# Minibinder variants against an ANTAR domain-containing protein

The target is an ANTAR domain-containing protein.

Target sequence: MRQQEDSVHRIIALQQEVEQLKHAVVSHAVVDQAIGVVIAYAGVLPGTAWDVLKEVSQHTNTKLREVAEHIVQWPRCEWLPPEIRQALDSSVERHRHSPVPSGSVDAR

Starting binder sequence: PPPPTEEELARAERAFQKAADGVGPDEEAVRYIFKAFAANAPGQPEMMALLHRLYMERIEKIRAQ

Backbone model:
Amino acid sequence: MRQQEDSVHRIIALQQEVEQLKHAVVSHAVVDQAIGVVIAYAGVLPGTAWDVLKEVSQHTNTKLREVAEHIVQWPRCEWLPPEIRQALDSSVERHRHSPVPSGSVDAR
Amino acid sequence: PPPPTEEELARAERAFQKAADGVGPDEEAVRYIFKAFAANAPGQPEMMALLHRLYMERIEKIRAQ
Repeated sequence: MRQQEDSVHRIIALQQEVEQLKHAVVSHAVVDQAIGVVIAYAGVLPGTAWDVLKEVSQHTNTKLREVAEHIVQWPRCEWLPPEIRQALDSSVERHRHSPVPSGSVDAR
Repeated sequence: PPPPTEEELARAERAFQKAADGVGPDEEAVRYIFKAFAANAPGQPEMMALLHRLYMERIEKIRAQ
């Protein structure tokens, strides 16, 4: 009895979590949204995505918020300023390029 | 704005799943992915319903492991 109610309670709690997340999207800072775009683009975890944004800001001498605004609009506008795009791809490549054990990549 | 087509919804679903697969069972990463997709779907209730379902299914899958 209580274990069946616990399962229903978990489902209701998850549904409420999603509603809170929808609200947070409306009111959260643009930097959080840009982290999500970088995660989706590069397959990196949130800490790495944050480092990528900071590196792009530093290399382009552009305020972090301004970089984030460009990145959030990128999927819809299909455009980034060239300097930002180049810095983004370079930063992502550097974070992806780690010592790779032989035999796991590069079948020619 | 006109509602999304089936093709647009299917493309979004594929993109969401690809992004979520790329980060493994990391709930925080999936939350950020949801925020990014939702930010690019303003005023599109059908797209939001799809993203809602994809998010719930992914989180349930992660928590079931």

Every structure and every effect on binding described here is a computed prediction, not a measurement.

## Round 1: A19L

Ala19, in the binder's first helix, rests against target Ala40. On this prediction, A19L would make binding much weaker, so the starting design remains the template for the next swap. The variant has no reliable bound pose to read contacts from. A likely explanation is that the space beside Ala40 fits a methyl group but not a leucine side chain.

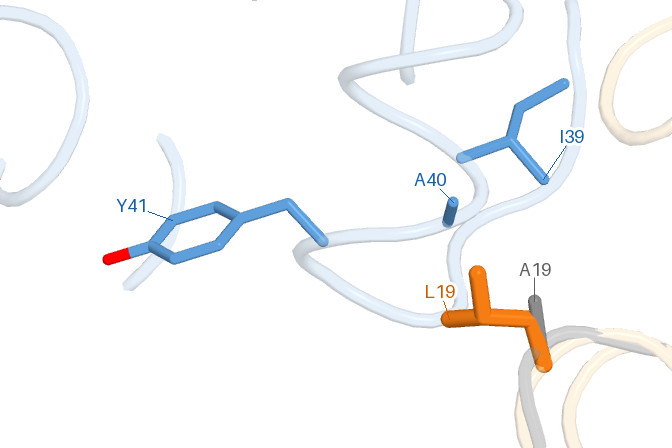
A19L laid onto the earlier design's pose, with the old side chain in gray, the new one in orange, and target Ile39, Ala40 and Tyr41 in blue. The close-ups each come from a single predicted structure, whose polar contacts are dashed; the discussion ignores those that don't recur across predictions.

## Round 2: G22R

Binder Gly22, also in the first helix, only grazes target Gly43. G22R is predicted to outperform the template, and the swap is carried forward. Arg22 lies against Gly43 and hydrogen-bonds to the backbone of target Ala42. Reaching this helix end and the adjoining loop probably outweighs any repulsion from nearby target Arg96.

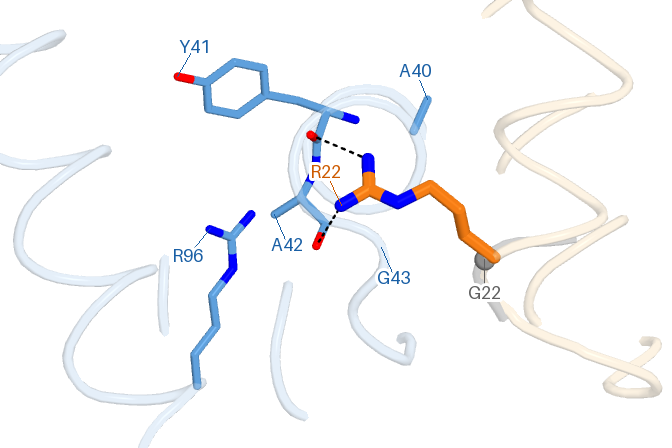
G22R with target Ala40, Tyr41, Ala42, Gly43 and Arg96.

## Round 3: I33A

Ile33, in the binder's second helix, sits against target Ile39. With I33A, the binder ends up binding far worse in the model, and the template keeps Ile33. The variant cannot be placed on the target with confidence. Trimming the side chain to a methyl group probably removes hydrophobic packing that anchors this helix.

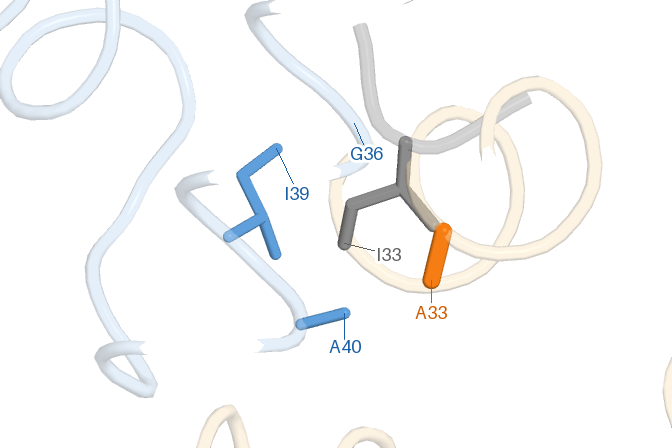
I33A with target Gly36, Ile39 and Ala40.

## Round 4: H52Q

His52, in the binder's third helix, touches target Val18 and Lys22 and hydrogen-bonds to the lysine. On this prediction, H52Q would leave binding about the same, so the template is unchanged. Gln52 keeps the Val18 contact and the hydrogen bond. A neutral, polar side chain of similar reach seems able to stand in for histidine.

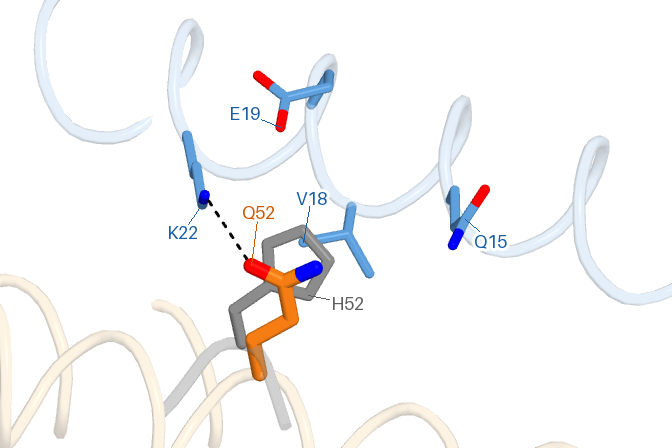
H52Q with target Gln15, Val18, Glu19 and Lys22.

## Round 5: A36G

Binder Ala36, in the second helix, presses against target Gly36 and Val37. Set against the template, A36G comes out ahead in predicted binding and is kept alongside G22R. The new glycine only brushes target Gln33, Gly36 and Val37, so added contact does not explain the gain. Losing the methyl group may relieve crowding where the helices meet, enough to offset glycine's usual cost to helix stability.

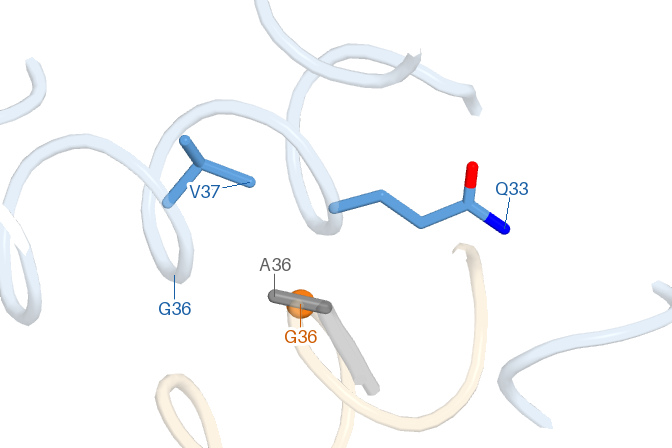
A36G with target Gln33, Gly36 and Val37.

## Round 6: P42W

Pro42, in the loop after the binder's second helix, makes only glancing contact with target Arg76. As for P42W, the binder ends up with weaker predicted binding, and the swap is dropped. Trp42 reaches target Val26, but binder Asn40 loses its contact with target Pro75. Replacing a rigid proline with a bulky ring may unsettle the end of the helix.

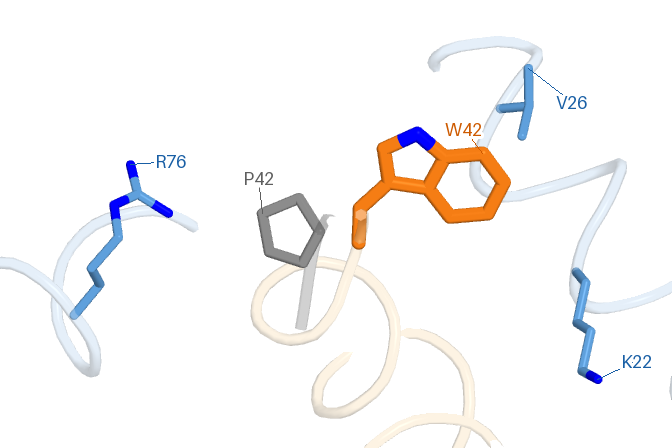
P42W with target Lys22, Val26 and Arg76.

## Round 7: G36H

The template's Gly36 lies lightly against target Gln33, Gly36 and Val37. On this prediction, G36H would make binding much weaker, and glycine stays. No dependable pose emerges for the variant. Since even alanine does worse than glycine here, an imidazole ring probably has no room between the helices.

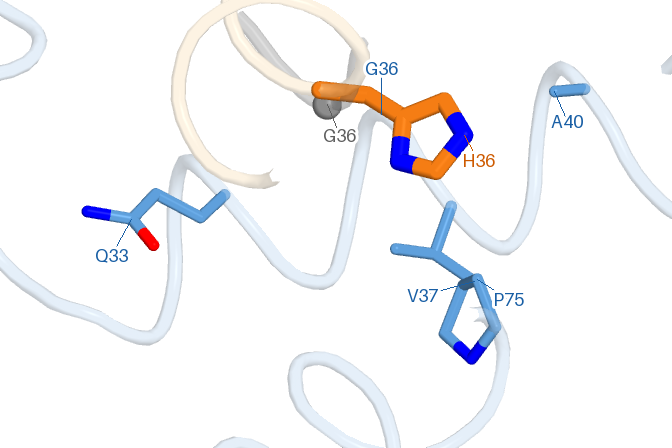
G36H with target Gln33, Gly36, Val37, Ala40 and Pro75.

## Round 8: F37W

Binder Phe37, in the second helix, has only marginal contact with target Ala40. F37W is predicted to underperform the template by a wide margin and is not kept. The model finds no convincing bound arrangement, so contacts cannot explain the loss. The larger indole may crowd the target or disturb the packing of the binder's own helices.

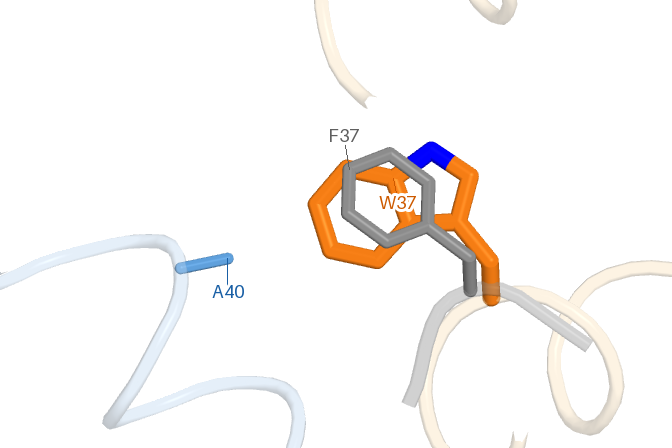
F37W with target Ala40.

## Round 9: A38W

Ala38, in the binder's second helix, rests on target Val25. With A38W, the binder ends up binding far worse in the prediction, and alanine is retained. Trp38 touches target Lys22 as well as Val25, and binder Phe34 also gains contact with Lys22. These additions do not account for the loss, though fitting so large a ring may strain the interface.

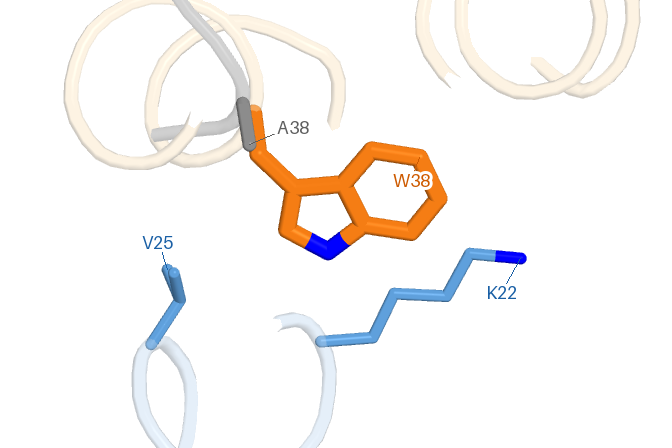
A38W with target Lys22 and Val25.

## Round 10: E60R

Binder Glu60, late in the third helix, lies against target Leu14. On this prediction, E60R would make little difference to binding, so the template keeps glutamate. Arg60 holds on to Leu14 and also reaches target Ile11, while binder Phe34 picks up target Lys22. Tolerance of a charge reversal suggests that the sign of the charge matters little here.

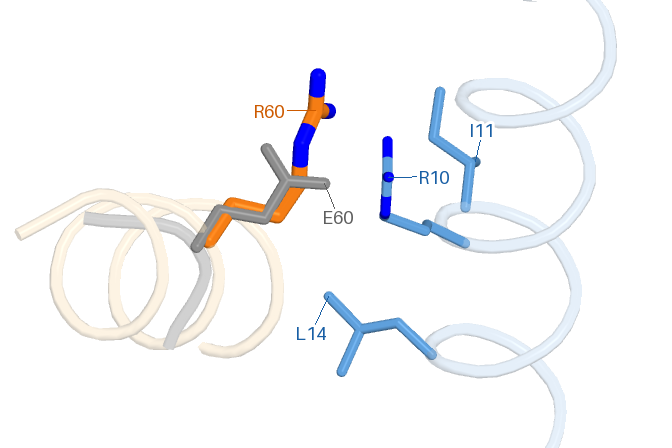
E60R with target Arg10, Ile11 and Leu14.

## Round 11: H52K

In the current template, binder His52 sits against target Val18 and Lys22. H52K falls behind the template in computed binding and is set aside. Lys52 keeps the Val18 contact and forms a salt bridge with target Glu19, but it also brings a positive charge close to Lys22. That repulsion may cost more than the salt bridge returns.

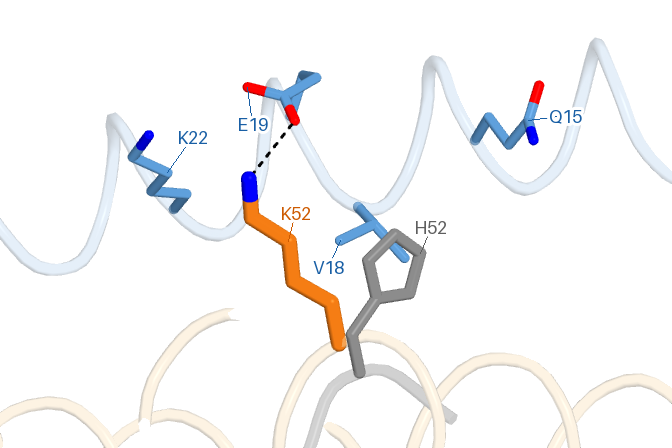
H52K with target Gln15, Val18, Glu19 and Lys22.

## Round 12: N40E

Asn40, at the end of the binder's second helix, touches target Pro75 and hydrogen-bonds to target Arg76 and the backbone of target Val72. As for N40E, the binder ends up with far weaker predicted binding, and Asn40 stays. Glu40 still meets Pro75, but the hydrogen bonds are gone. An amide can donate a hydrogen bond to a backbone carbonyl and a carboxylate cannot, which, along with the extra length, probably explains the loss.

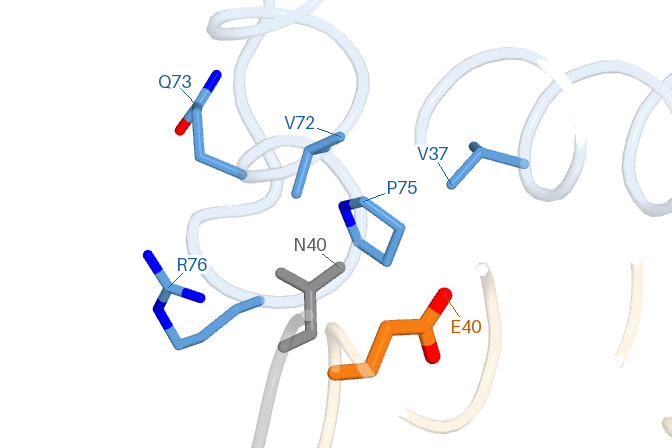
N40E with target Val37, Val72, Gln73, Pro75 and Arg76.

## Round 13: E28W

Binder Glu28, near the start of the second helix, leans on target Pro46. On this prediction, E28W would make binding weaker, and the swap is dropped. Trp28 only skims Pro46. Elsewhere, binder Phe34 loses target Leu21, and binder His52 loses target Val18 and Lys22, though these changes need not be the cause. A large hydrophobic ring with little to cover may simply suit this spot less well than an acid.

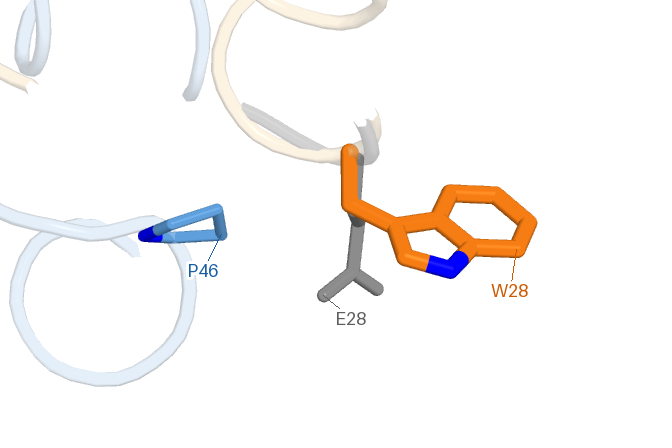
E28W with target Pro46.

## Round 14: H52E

This swap puts an acid in place of binder His52, which contacts target Val18 and Lys22. H52E is predicted to underperform the template, so histidine remains. Glu52 keeps those contacts and forms a salt bridge with Lys22, but it sits close to the like charge of target Glu19. This mirrors H52K: with opposite charges side by side on the target, either charge on the binder seems to meet some repulsion.

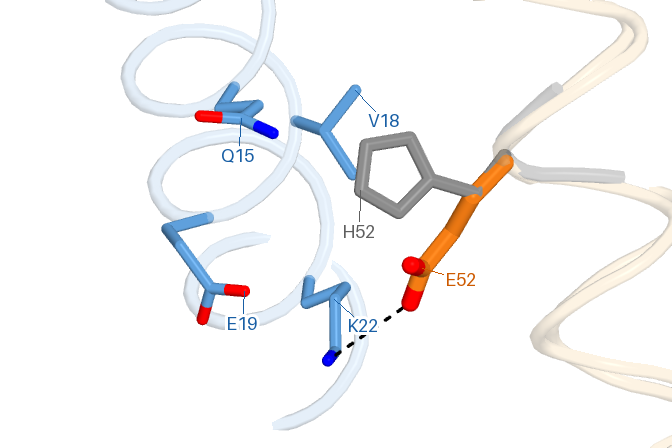
H52E with target Gln15, Val18, Glu19 and Lys22.

## Round 15: N40T

Binder Asn40 rests on target Pro75 while hydrogen-bonding to the target's Val72 backbone and Arg76. With N40T, the binder ends up binding far worse in the model, and the template is unchanged. Thr40 retains only the Pro75 contact, its hydroxyl probably falling short of the polar partners. Together with N40E, this suggests that the site depends on both the length and the amide of asparagine.

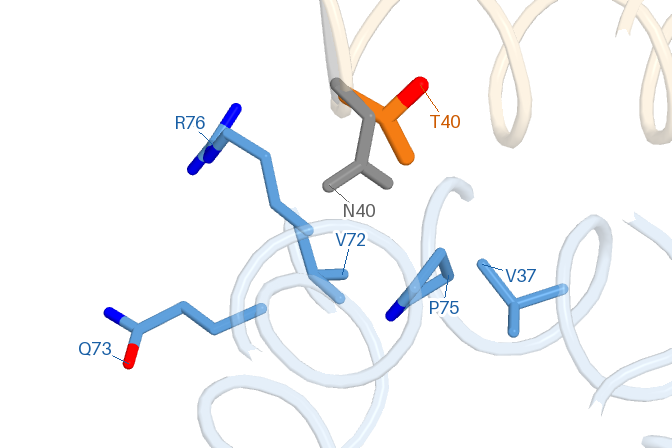
N40T with target Val37, Val72, Gln73, Pro75 and Arg76.

## Round 16: H52G

This swap removes the side chain of binder His52, which lies against target Val18 and Lys22. On this prediction, H52G would make binding much weaker, and it is not kept. Gly52 scarcely reaches Val18, although binder Phe34 gains contact with Lys22 and binder Glu60 forms a salt bridge with target Arg10. Glycine may loosen the third helix, with no crowding to relieve in return.

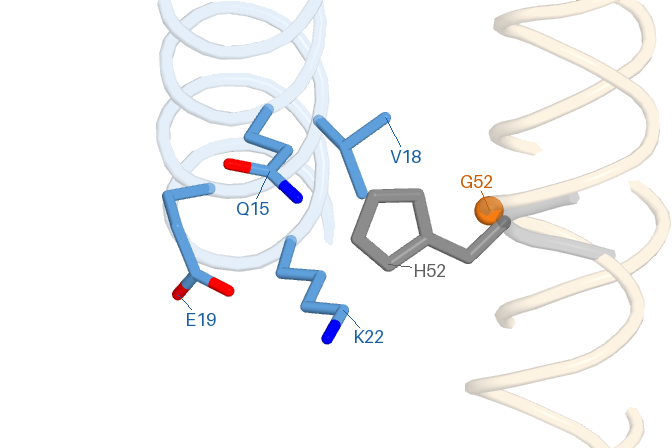
H52G with target Gln15, Val18, Glu19 and Lys22.

## Round 17: Y55L

Tyr55, in the binder's third helix, hydrogen-bonds to target Glu17 and covers target Val18 and Leu21. Y55L outperforms the template in the prediction and is carried forward with G22R and A36G. Leu55 makes no consistent target contact, binder Phe34 loses Leu21, and binder His52 loses target Val18 and Lys22. The contacts do not explain the gain. Leucine may stabilize the helix or let the binder settle better elsewhere on the target.

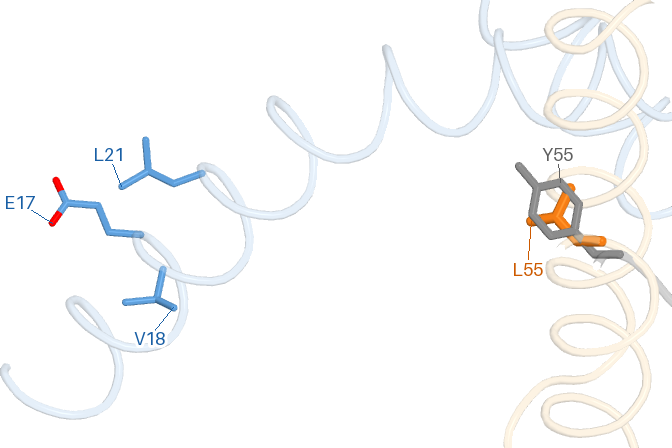
Y55L with target Glu17, Val18 and Leu21.

## Round 18: G36F

Binder Gly36 makes only faint contact with target Gln33, Gly36 and Val37. As for G36F, the binder ends up with far weaker computed binding, and glycine stays. Phe36 lodges against target Val37 and Pro75, and the pose shifts. Binder Val23 gains target Ile39 and Gly43, and binder Ala29 also meets Ile39. However, binder Arg22 and Asn40 lose their hydrogen bonds to the backbones of target Ala42 and Val72, and binder Lys35 leaves Gln33. The ring appears to wedge the binder out of position.

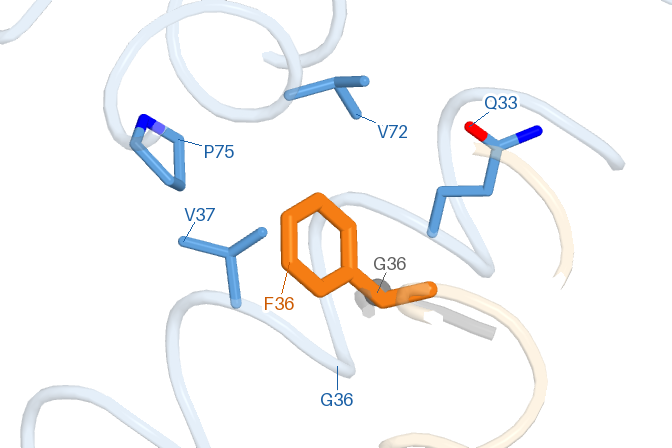
G36F with target Gln33, Gly36, Val37, Val72 and Pro75.

## Round 19: E28D

This swap shortens binder Glu28, which rests on target Pro46, while keeping its charge. On this prediction, E28D would leave binding about the same, so glutamate is retained. Asp28 hardly reaches Pro46, and binder Asn40 gains packing against target Arg76. Since aspartate and tryptophan both loosen the Pro46 contact and only tryptophan does worse, modest size or acidity probably matters more than that contact.

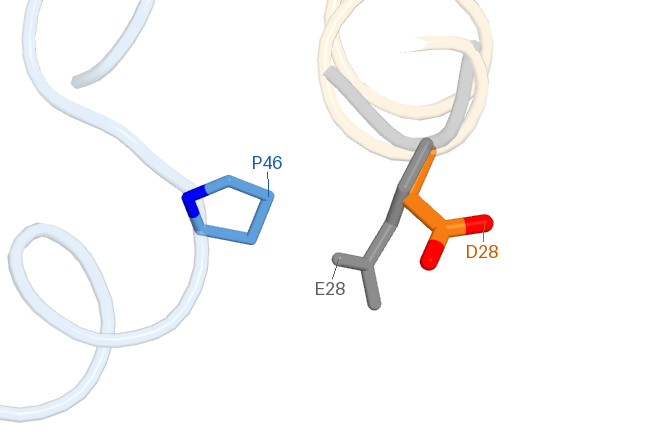
E28D with target Pro46.

## The resulting design

The best design in the series carries G22R, A36G and Y55L. It is predicted to bind far better than the starting design, and its interface is modelled with confidence.

Final binder sequence: PPPPTEEELARAERAFQKAADRVGPDEEAVRYIFKGFAANAPGQPEMMALLHRLLMERIEKIRAQ

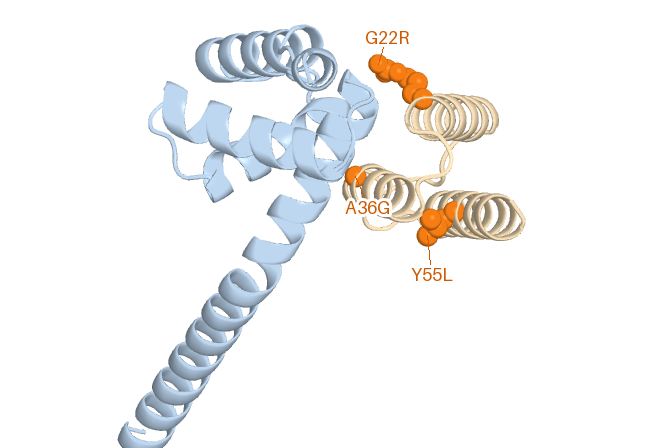
The whole final complex, with the target in pale blue, the binder in pale orange, and the side chains that differ from the start as orange spheres.

## What this target wants from a binder

The predictions favor a binder whose second helix lies close against the target helix spanning Asp32 to Ala42. On the binder, that means glycine at position 36, a substantial hydrophobic side chain such as isoleucine at 33 to meet target Ile39, and asparagine at 40 to hydrogen-bond with target Val72 and Arg76. In the first helix, they favor a small alanine at 19 and an arginine at 22, which in the final model reaches the backbone of target Tyr41 and Ala42.

Other contacts appear in the final model but are untested by swaps. Binder Tyr32 spreads across target Asp32, Ile35, Ile39 and Pro46, and binder Lys35 forms a salt bridge with Asp32. Binder Val23 and Asp26 meet target Leu45, while binder Ala29 and Ala39 rest on target Pro46 and Gln33, respectively.

The binder's third helix makes no steady target contact in the final model, yet its sequence affects predicted binding. Leucine is favored over tyrosine at 55, and position 60 accepts either charge. Position 52, tested while it still touches the target, does best with neutral, polar histidine or glutamine.

The predictions argue against added bulk at binder positions 19 and 36, tryptophan at 28, 37, 38 or 42, a charge or glycine at 52, and giving up Ile33 or Asn40. Across the series, they favor close fit and well-placed hydrogen bonds over simply touching more of the target.